Changes to a minibinder designed against a bacterial deacylase

The target is a bacterial Cys-tRNA(Pro)/Cys-tRNA(Cys) deacylase.

Target sequence: MGRKQPVTRAIHALRDAGIEFTEHPYDYADGGGTTRFAKQTGVDEHAVIKTLVMVDECGHGLLVLMHGDREVSTKALARALGVKSVAPVDPAAAHRMTGYQVGGISPFGTRKPLPVCMESTIVGLPKIYINGGRRGLLVRLAPADLVRVLDPTHVEAAR

Starting binder sequence: MVDEEQYEELLDASDEVYSVWNEDYDEKLLKKKIRKFIKLYKKSPLSGSKFYNVLLYVSYSFEDAYDFFDWFLEVDP

Predicted starting complex, target first:
Amino acid sequence: MGRKQPVTRAIHALRDAGIEFTEHPYDYADGGGTTRFAKQTGVDEHAVIKTLVMVDECGHGLLVLMHGDREVSTKALARALGVKSVAPVDPAAAHRMTGYQVGGISPFGTRKPLPVCMESTIVGLPKIYINGGRRGLLVRLAPADLVRVLDPTHVEAAR
Amino acid sequence: MVDEEQYEELLDASDEVYSVWNEDYDEKLLKKKIRKFIKLYKKSPLSGSKFYNVLLYVSYSFEDAYDFFDWFLEVDP
């Protein structure tokens, strides 16, 4: 008896949650994952959502969901959260917090539950593409399903 | 805290199972990693949501619940 086809933790979490989604593989290369997906598929990068791992001044980890064509204002984010500062973490810390490798970080199926912050304009999109839990894999799903499962804090931190 | 250290140890063991199953598959090594996880899990003082989260997290190493159950029963009948 051999092993069956590998499945990411994010896909398992999506299936367990009953979220309707489709899988969208693409040719991964270091850096520019959302831009690279958008170029390869013709999908508007605004609908391709990056998952960023950040830490506050006390060392508490959190995830930030942001449009691929926007950057996060850490000042605006810290203000929205009522903390002194937030900053991105290095790849080793991101892995320890999420169980995923950089370029393959999904907000679903993380190693431990983490607070999720979501840019408020994401919910207005009909469908979004978010990482499927490994490099070179995105999943397409409705933002309402993401909100139902992850219960994110909605923020206005895009710049 | 001691509870947090044991939680991290179990999560690390789950990551090892995941890596063997999903990256560089080797059946002998997989069984070894599952035995390590089971040993830690049986001795764990974890309770509540941490206990449940660890079980859920390790189960996500496999393609489905039947794979998870079959492998764990094979190693620890």
């Amino acid at each position: 008896m051999g092993r069956k086809q590998p499945v990411t933790r994010a896909i398992h979490a999506l299936r367990d949650a009953g979220i309707e989604f489709t899988e969208h593989p693409y040719d991964y290369a270091d850096g520019g994952g959302t831009t690279r997906f958008a170029k390869q598929t013709g999908v508007d990068e605004h609908a391709v959502i990056k998952t960023l791992v950040m830490v506050d001044e006390c060392g508490h980890g959190l995830l930030v969901l942001m449009h691929g064509d926007r950057e996060v204002s850490t000042k605006a984010l810290a203000r929205a959260l009522g903390v002194k500062s937030v900053a991105p973490v290095d790849p080793a810390a991101a892995h320890r917090m999420t169980g995923y490798q950089v370029g393959g970080i999904s907000p679903f199926g993380t190693r431990k539950p983490l607070p999720v912050c979501m840019e408020s304009t994401i919910v207005g999109l009909p469908k979004i593409y978010i990482n499927g839990g490994r490099r070179g894999l995105l999943v397409r799903l409705a933002p309402a399903d993401l909100v139902r499962v992850l219960d994110p804090t909605h923020v206005e931190a895009a710049r | 805290m001691v509870d947090e250290e044991q939680y991290e140890e179990l999560l690390d063991a789950s990551d090892e199972v995941y890596s063997v199953w999903n990256e560089d598959y080797d059946e002998k090594l997989l069984k070894k990693k599952i035995r390590k996880f089971i040993k830690l899990y049986k001795k764990s003082p974890l309770s509540g949501s941490k206990f449940y989260n660890v079980l859920l997290y390790v189960s996500y190493s496999f393609e489905d619940a039947y794979d998870f159950f079959d492998w764990f029963l094979e190693v620890d009948p």

All structures are computer models, and all binding effects are predicted from their interfaces rather than measured.

The first mutant changes the binder's Asp12 to Val and Glu63 to Gln. Asp12, in helix 1, forms a salt bridge with target Arg111, and Glu63, in a loop, lies against target Lys4. When these changes enter the starting design, predicted binding is greatly weakened. The mutant cannot be placed reliably on the target. Removing two acids that face basic residues is a plausible cause.

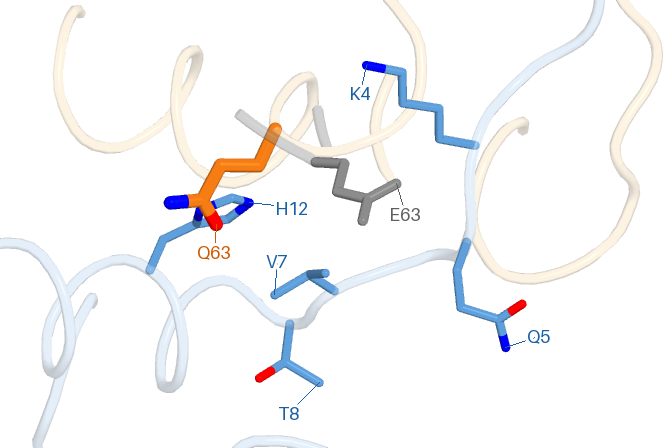
Glu63 to Gln, overlaid on the earlier pose near target Lys4 and His12, with the old side chain gray, the new one orange and target residues blue. Dashes in these pictures mark polar contacts in a single prediction; some don't hold up in repeat predictions, and the text doesn't count them.

The next mutant changes Leu11 to Glu, Tyr60 to Trp and Ser61 to Gly. Leu11 rests against target Arg111 and Lys112. In helix 3, Tyr60 contacts target Arg9, His12, Ala13 and Asp16, hydrogen bonding to His12 and Asp16, while Ser61 grazes Arg9. Predicted binding drops sharply, and no dependable pose emerges. Leu11 probably covers the hydrocarbon stems of the basic side chains, a job that suits glutamate poorly, and tryptophan may crowd position 60.

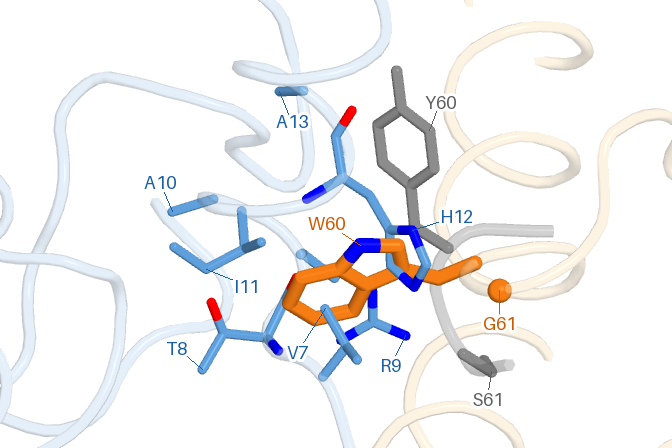
Tyr60 to Trp and Ser61 to Gly, overlaid on the earlier pose near target Arg9, His12 and Ala13.

Another mutant changes Lys39 to Arg, Asn53 to Gln, Glu63 to Lys and Asp67 to Glu. Lys39 has no lasting target contact, Asn53 hydrogen bonds to the backbone of target Arg111, and Glu63 and Asp67 touch target Lys4, the latter through a salt bridge. Once these are introduced, the modelled interaction weakens. The pose is uncertain, though the longer glutamine might misplace the hydrogen bond.

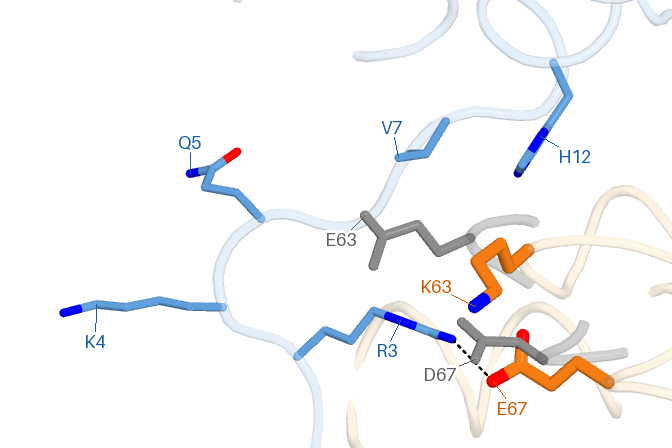
Glu63 to Lys and Asp67 to Glu near target Arg3, Lys4 and His12.

Leu11 to Phe, Tyr60 to Leu and Asp67 to Asn come next. The old residues meet, respectively, target Arg111 and Lys112, the target helix around His12, and target Lys4. According to the structural model, the changes greatly decrease binding. No trustworthy pose results. Leucine lacks tyrosine's broad ring and asparagine cannot form a salt bridge, and either could matter.

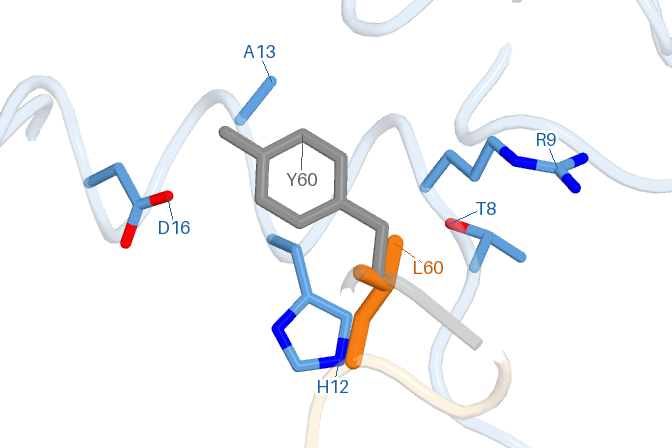
Tyr60 to Leu near target Arg9, His12, Ala13 and Asp16.

The following mutant changes Glu4 to Lys, Ser14 to Ala, Ser61 to Thr and Asp70 to Glu. Glu4 pairs with target Lys112, the Ser14 backbone hydrogen bonds to target Arg9, Ser61 brushes that arginine, and Asp70 has no steady partner. This mutant is predicted to bind much worse. Its placement is unresolved, but a lysine facing Lys112 would likely turn attraction into repulsion.

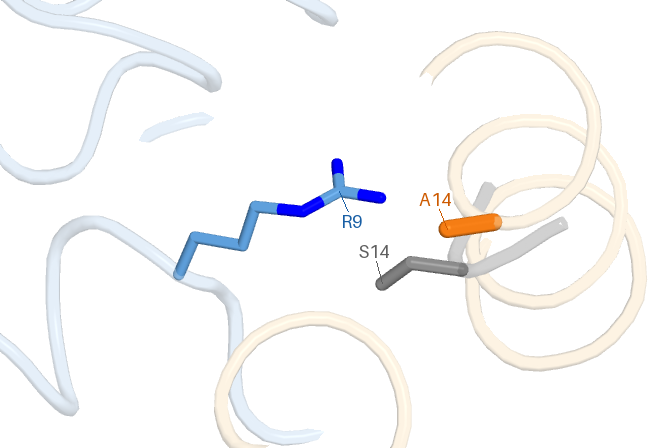
Ser14 to Ala beside target Arg9.

Next, Val2 changes to Thr, Tyr7 to Phe, Glu9 to Gln and Asn53 to Trp. Val2 and Glu9 make no sustained contact, Tyr7 leans on target Lys112, and Asn53 bonds to the target Arg111 backbone. The mutant's predicted grip is far tighter than before, and it becomes the incumbent. Trp53 keeps the hydrogen bond and also lies against target Lys112 and Pro113, Phe7 now meets Pro113, and Thr2 and Gln9 stay out of contact. Aromatic rings suit proline's nonpolar surface, which may explain the gain, although no change is tested alone.

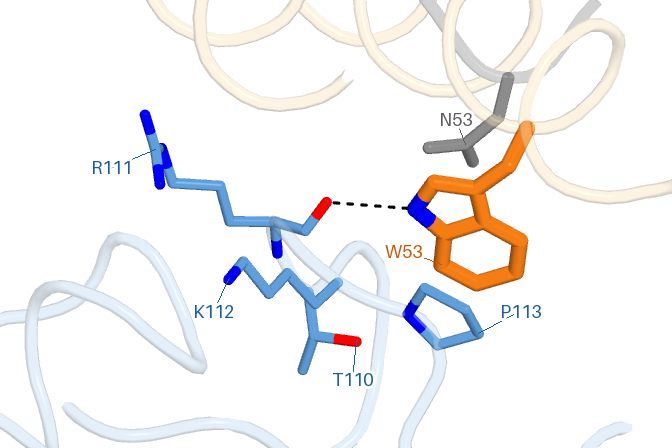
Asn53 to Trp beside target Thr110, Arg111, Lys112 and Pro113.

A further mutant changes Tyr25 to Phe, Leu56 to Met, Tyr60 to His and Phe62 to Arg. Tyr25 touches target Arg3, Leu56 skims target Asp16, and the Phe62 backbone bonds to target His12. Tyr60 now reaches target Gly109 as well as the helix, without its earlier hydrogen bonds. When these changes enter the incumbent, predicted binding is greatly weakened. The pose is unreliable. Histidine may cover too little surface, and arginine adds positive charge near an already basic site.

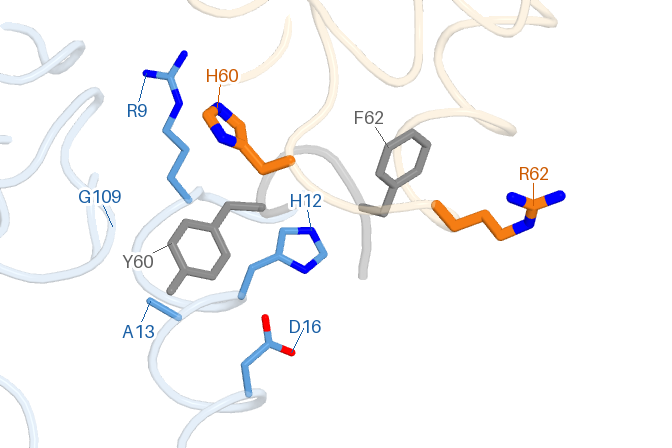
Tyr60 to His and Phe62 to Arg near target Arg9, His12, Asp16 and Gly109.

Leu11 to Asp, Asp15 to Glu, Tyr18 to Asn and Ser61 to Gly follow. Leu11 covers target Arg111 and Lys112, Asp15 forms salt bridges with target Arg9 and Arg111, Tyr18 rests on Arg9, and Ser61 just reaches it. Computed binding drops steeply, with no settled pose. Small polar residues at 11 and 18 probably give up packing against the long basic side chains.

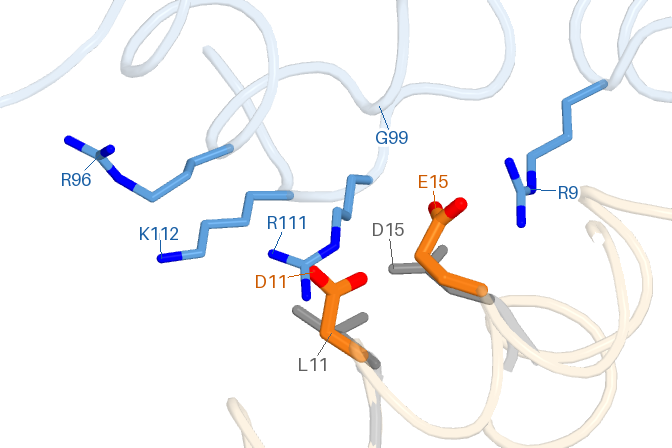
Asp15 to Glu and Leu11 to Asp, overlaid on the earlier pose near target Arg9, Arg111 and Lys112.

The next changes are Glu4 to Gln, Glu8 to His, Tyr18 to Ile and Glu63 to Ala. Glu4 pairs with target Lys112, and Glu8 with both Arg111 and Lys112. Tyr18 touches target Arg9, while Glu63 touches target Lys4 and bonds through its backbone to His12. Once these are made, the modelled interaction weakens greatly. The binder finds no clear position, plausibly because helix 1 loses acids that complement the target's basic loop.

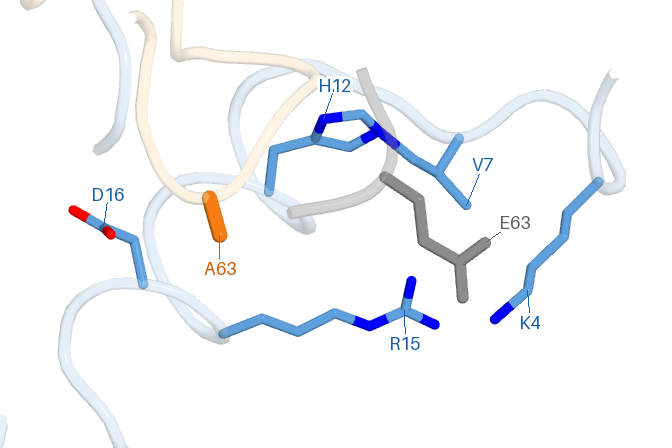
Glu63 to Ala, overlaid on the earlier pose near target Lys4, His12 and Arg15.

Another mutant changes Tyr57 to Gln, Tyr60 to His and Ser61 to Gly. Tyr57 hydrogen bonds to target Arg9 and lies against it, Thr110 and Arg111. Tyr60 spans the target helix and Gly109, and Ser61 grazes Arg9. According to the model, binding decreases greatly, and the arrangement is left in doubt. Both tyrosines link the target's helix to its loop, which smaller side chains may fail to do. Glycine could also destabilize helix 3.

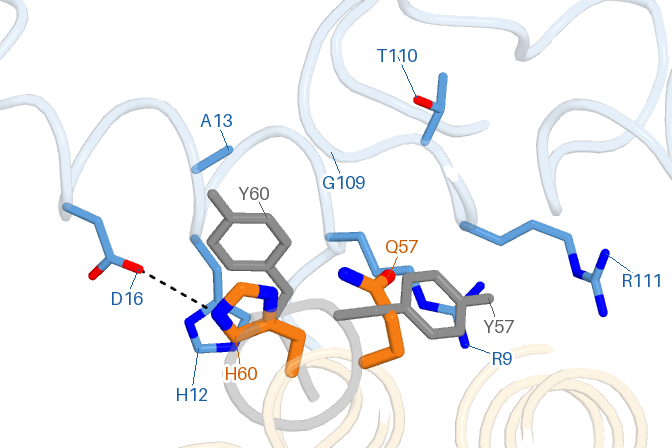
Tyr60 to His and Tyr57 to Gln near target Arg9, His12, Thr110 and Arg111.

Asp3 to Glu, Phe51 to Lys and Glu63 to Lys come next. Of the old residues, only Glu63 has steady partners, target Lys4 and His12. This mutant is predicted to bind better and becomes the incumbent. Glu3 and Lys51 make no lasting contact, and Lys63 only brushes target Val7, His12 and Arg15, so the contacts do not explain the gain. An acid at 63 appears dispensable, which points toward the other changes in earlier mutants that replace it.

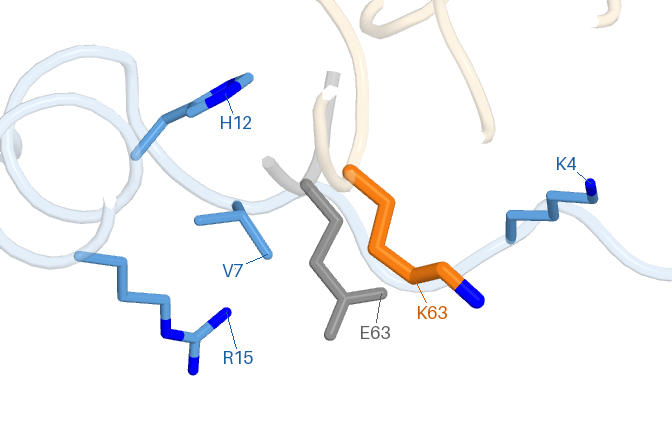
Glu63 to Lys near target Lys4, Val7, His12 and Arg15.

The following mutant changes Tyr52 to Lys and Asp67 to Glu. Tyr52 has no steady target contact, and Asp67 by now only skims target Lys4. The predicted grip is tighter than before, and both changes pass into the incumbent. Neither new residue holds a contact, leaving the reason unclear. With Lys63 and Glu67 both accepted here, suspicion for their earlier setback shifts toward Gln53 or Arg39, although the background differs.

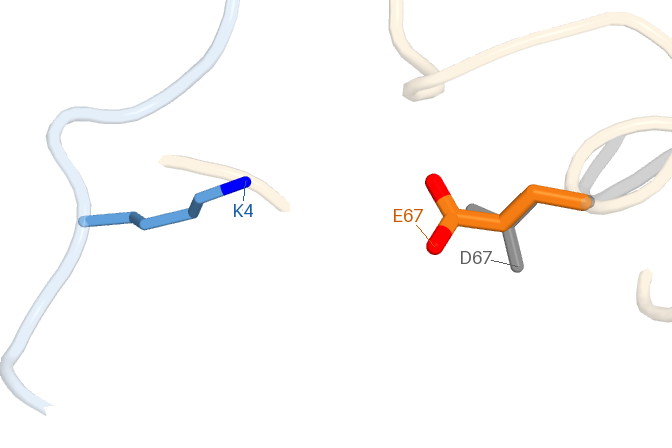
Asp67 to Glu near target Lys4.

Next, Tyr18 changes to Phe, Trp53 to Glu, Ser59 to Asn and Tyr60 to Phe. Tyr18 touches target Arg9, Trp53 engages target Arg111 through Pro113, the Ser59 backbone bonds to target His12, and Tyr60 covers the neighboring helix surface. When these changes are introduced, predicted binding is greatly weakened. No reliable pose is found. Glutamate's charge might seem to suit the basic loop, but it probably cannot replace tryptophan's nonpolar surface.

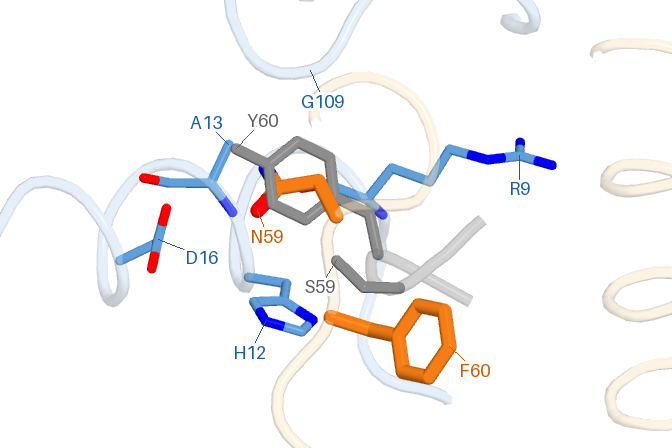
Tyr60 to Phe and Ser59 to Asn, overlaid on the earlier pose near target Arg9, His12 and Asp16.

A further mutant changes Glu8 to Pro, Asp15 to Glu, Tyr18 to His and Tyr57 to Phe. Glu8 now forms salt bridges with target Arg96, Arg111 and Lys112. Asp15 pairs with target Arg9 and Arg111, Tyr18 leans on Arg9, and Tyr57 hydrogen bonds to it. Computed binding falls sharply, and the pose is undetermined. Proline removes a charge and may distort helix 1, while phenylalanine lacks the hydroxyl that likely engages Arg9.

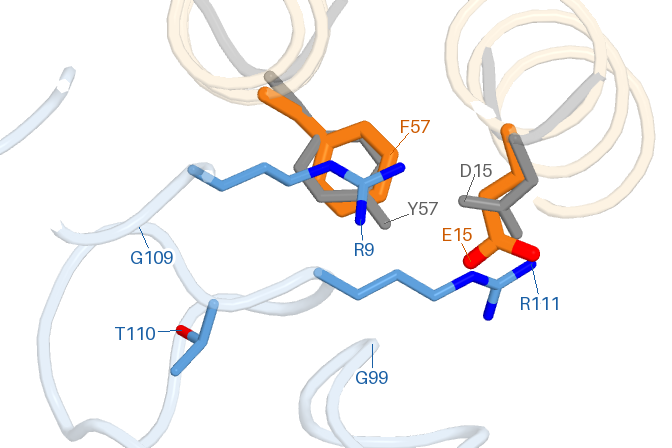
Tyr57 to Phe and Asp15 to Glu, overlaid on the earlier pose near target Arg9, Thr110 and Arg111.

Glu8 to Asn, Leu56 to Tyr and Tyr60 to Asp follow. Glu8 pairs with target Arg96, Arg111 and Lys112, Leu56 lightly touches target Asp16, and Tyr60 spreads over the target helix and Gly109. Once these are introduced, the modelled interaction weakens greatly. No convincing placement remains. Asparagine gives up the salt bridges, and Asp60 would trade a ring for a charge that Asp16 may repel.

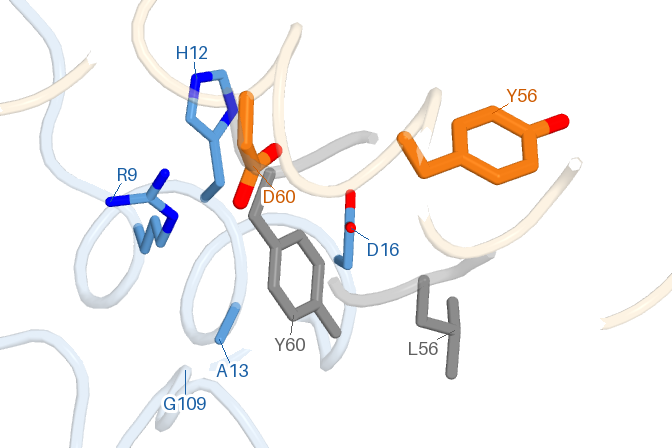
Tyr60 to Asp and Leu56 to Tyr near target His12, Ala13 and Asp16.

Another mutant changes Asn22 to Asp, Tyr41 to Phe and Asp64 to Glu. Asn22 grazes target Pro6 and Val7, Tyr41 has no steady partner, and Asp64 brushes target His12. According to the model, these changes greatly decrease binding. Asp22 and Phe41 hold no contact, and Glu64 still brushes His12. Elsewhere, binder Asp12 gains a salt bridge with target Arg96, and Glu8 and Asp15 gain packing on Lys112 and Arg111, respectively. However, the binder loses the Asp15 bridge to Arg9, the Ser59 bond to His12 and the Tyr60 contact with Gly109. The binder seems to shift, with losses outweighing gains.

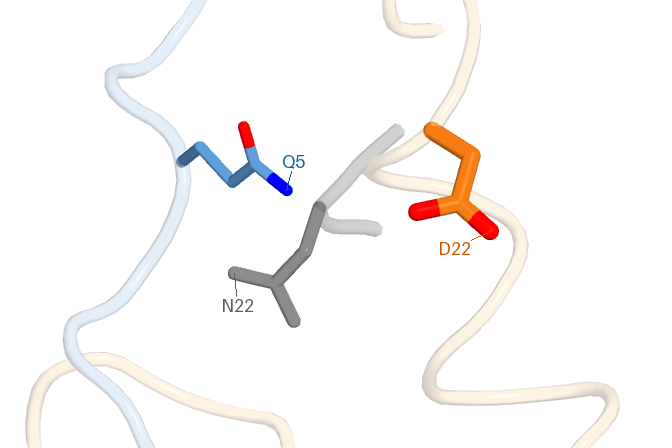
Asn22 to Asp near target Gln5, with the old binder overlaid on the new pose.

Val17 to Ile, Tyr18 to Phe and Asp64 to Glu come next. Val17 makes no sustained contact, Tyr18 rests on target Arg9, and Asp64 just reaches target His12. This mutant is predicted to bind worse. Phe18 still lies against Arg9, while Ile17 and Glu64 have no steady partner, and the backbone bonds from Ser59 and Phe62 to His12 disappear. Both mutants carrying Glu64 lose the Ser59 bond, suggesting that the longer acid disturbs this end of helix 3.

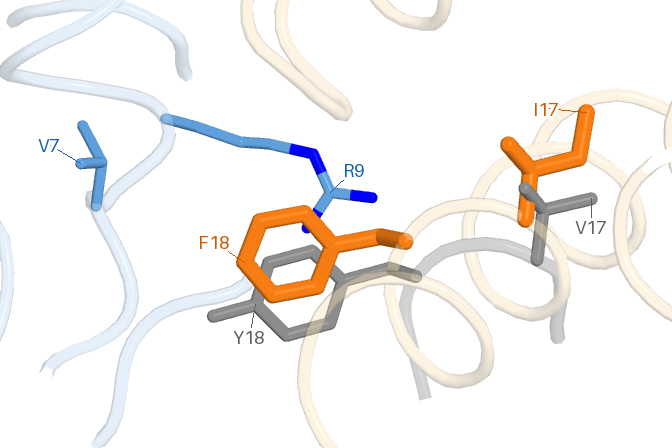
Tyr18 to Phe and Val17 to Ile near target Val7 and Arg9.

The best design is the incumbent established by Tyr52 to Lys and Asp67 to Glu. It also carries Thr2, Glu3, Phe7, Gln9, Lys51, Trp53 and Lys63. It is predicted to bind far better than the starting design, and its interface is modelled with confidence.

Final binder sequence: MTEEEQFEQLLDASDEVYSVWNEDYDEKLLKKKIRKFIKLYKKSPLSGSKKKWVLLYVSYSFKDAYEFFDWFLEVDP

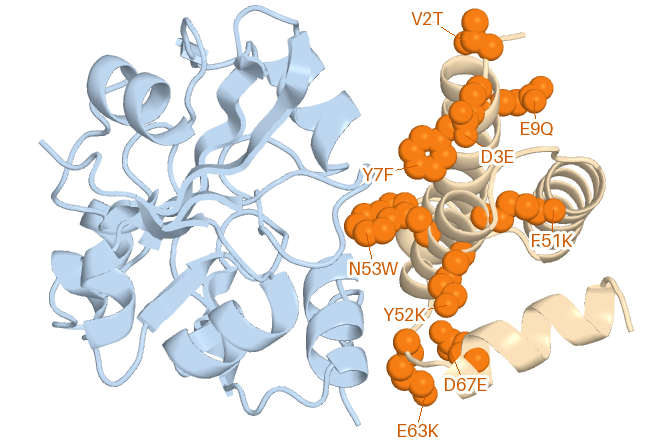
The final complex, with the target pale blue, the binder pale orange and side chains that differ from the start as orange spheres.

The predictions favor a binder that combines acids with broad nonpolar surfaces, although grouped changes make each position's role an inference. On binder helix 1, Glu4, Glu8, Asp12 and Asp15 complement the basic patch of target Arg9, Arg96, Arg111 and Lys112. Leu11 covers the stems of Arg111 and Lys112, and Tyr18 lies against Arg9. Phe7 and Trp53 supply rings for target Pro113, with Trp53 also bonding to the Arg111 backbone. On helix 3, the models favor Tyr57 for its ring and its bond to Arg9, and Tyr60 for its fit across the target helix. The backbone at Ser59 and Phe62 should stay within bonding reach of target His12.

The predictions argue against neutralizing or reversing the helix 1 acids, putting an acid at 11 or 53, placing proline or glycine in the contact helices, and lengthening Asp15 or Asp64. Every mutant that replaces Tyr18, Tyr57 or Tyr60 is predicted to bind worse, even with another aromatic residue. Peripheral positions such as 51, 52, 63 and 67 appear to offer more freedom.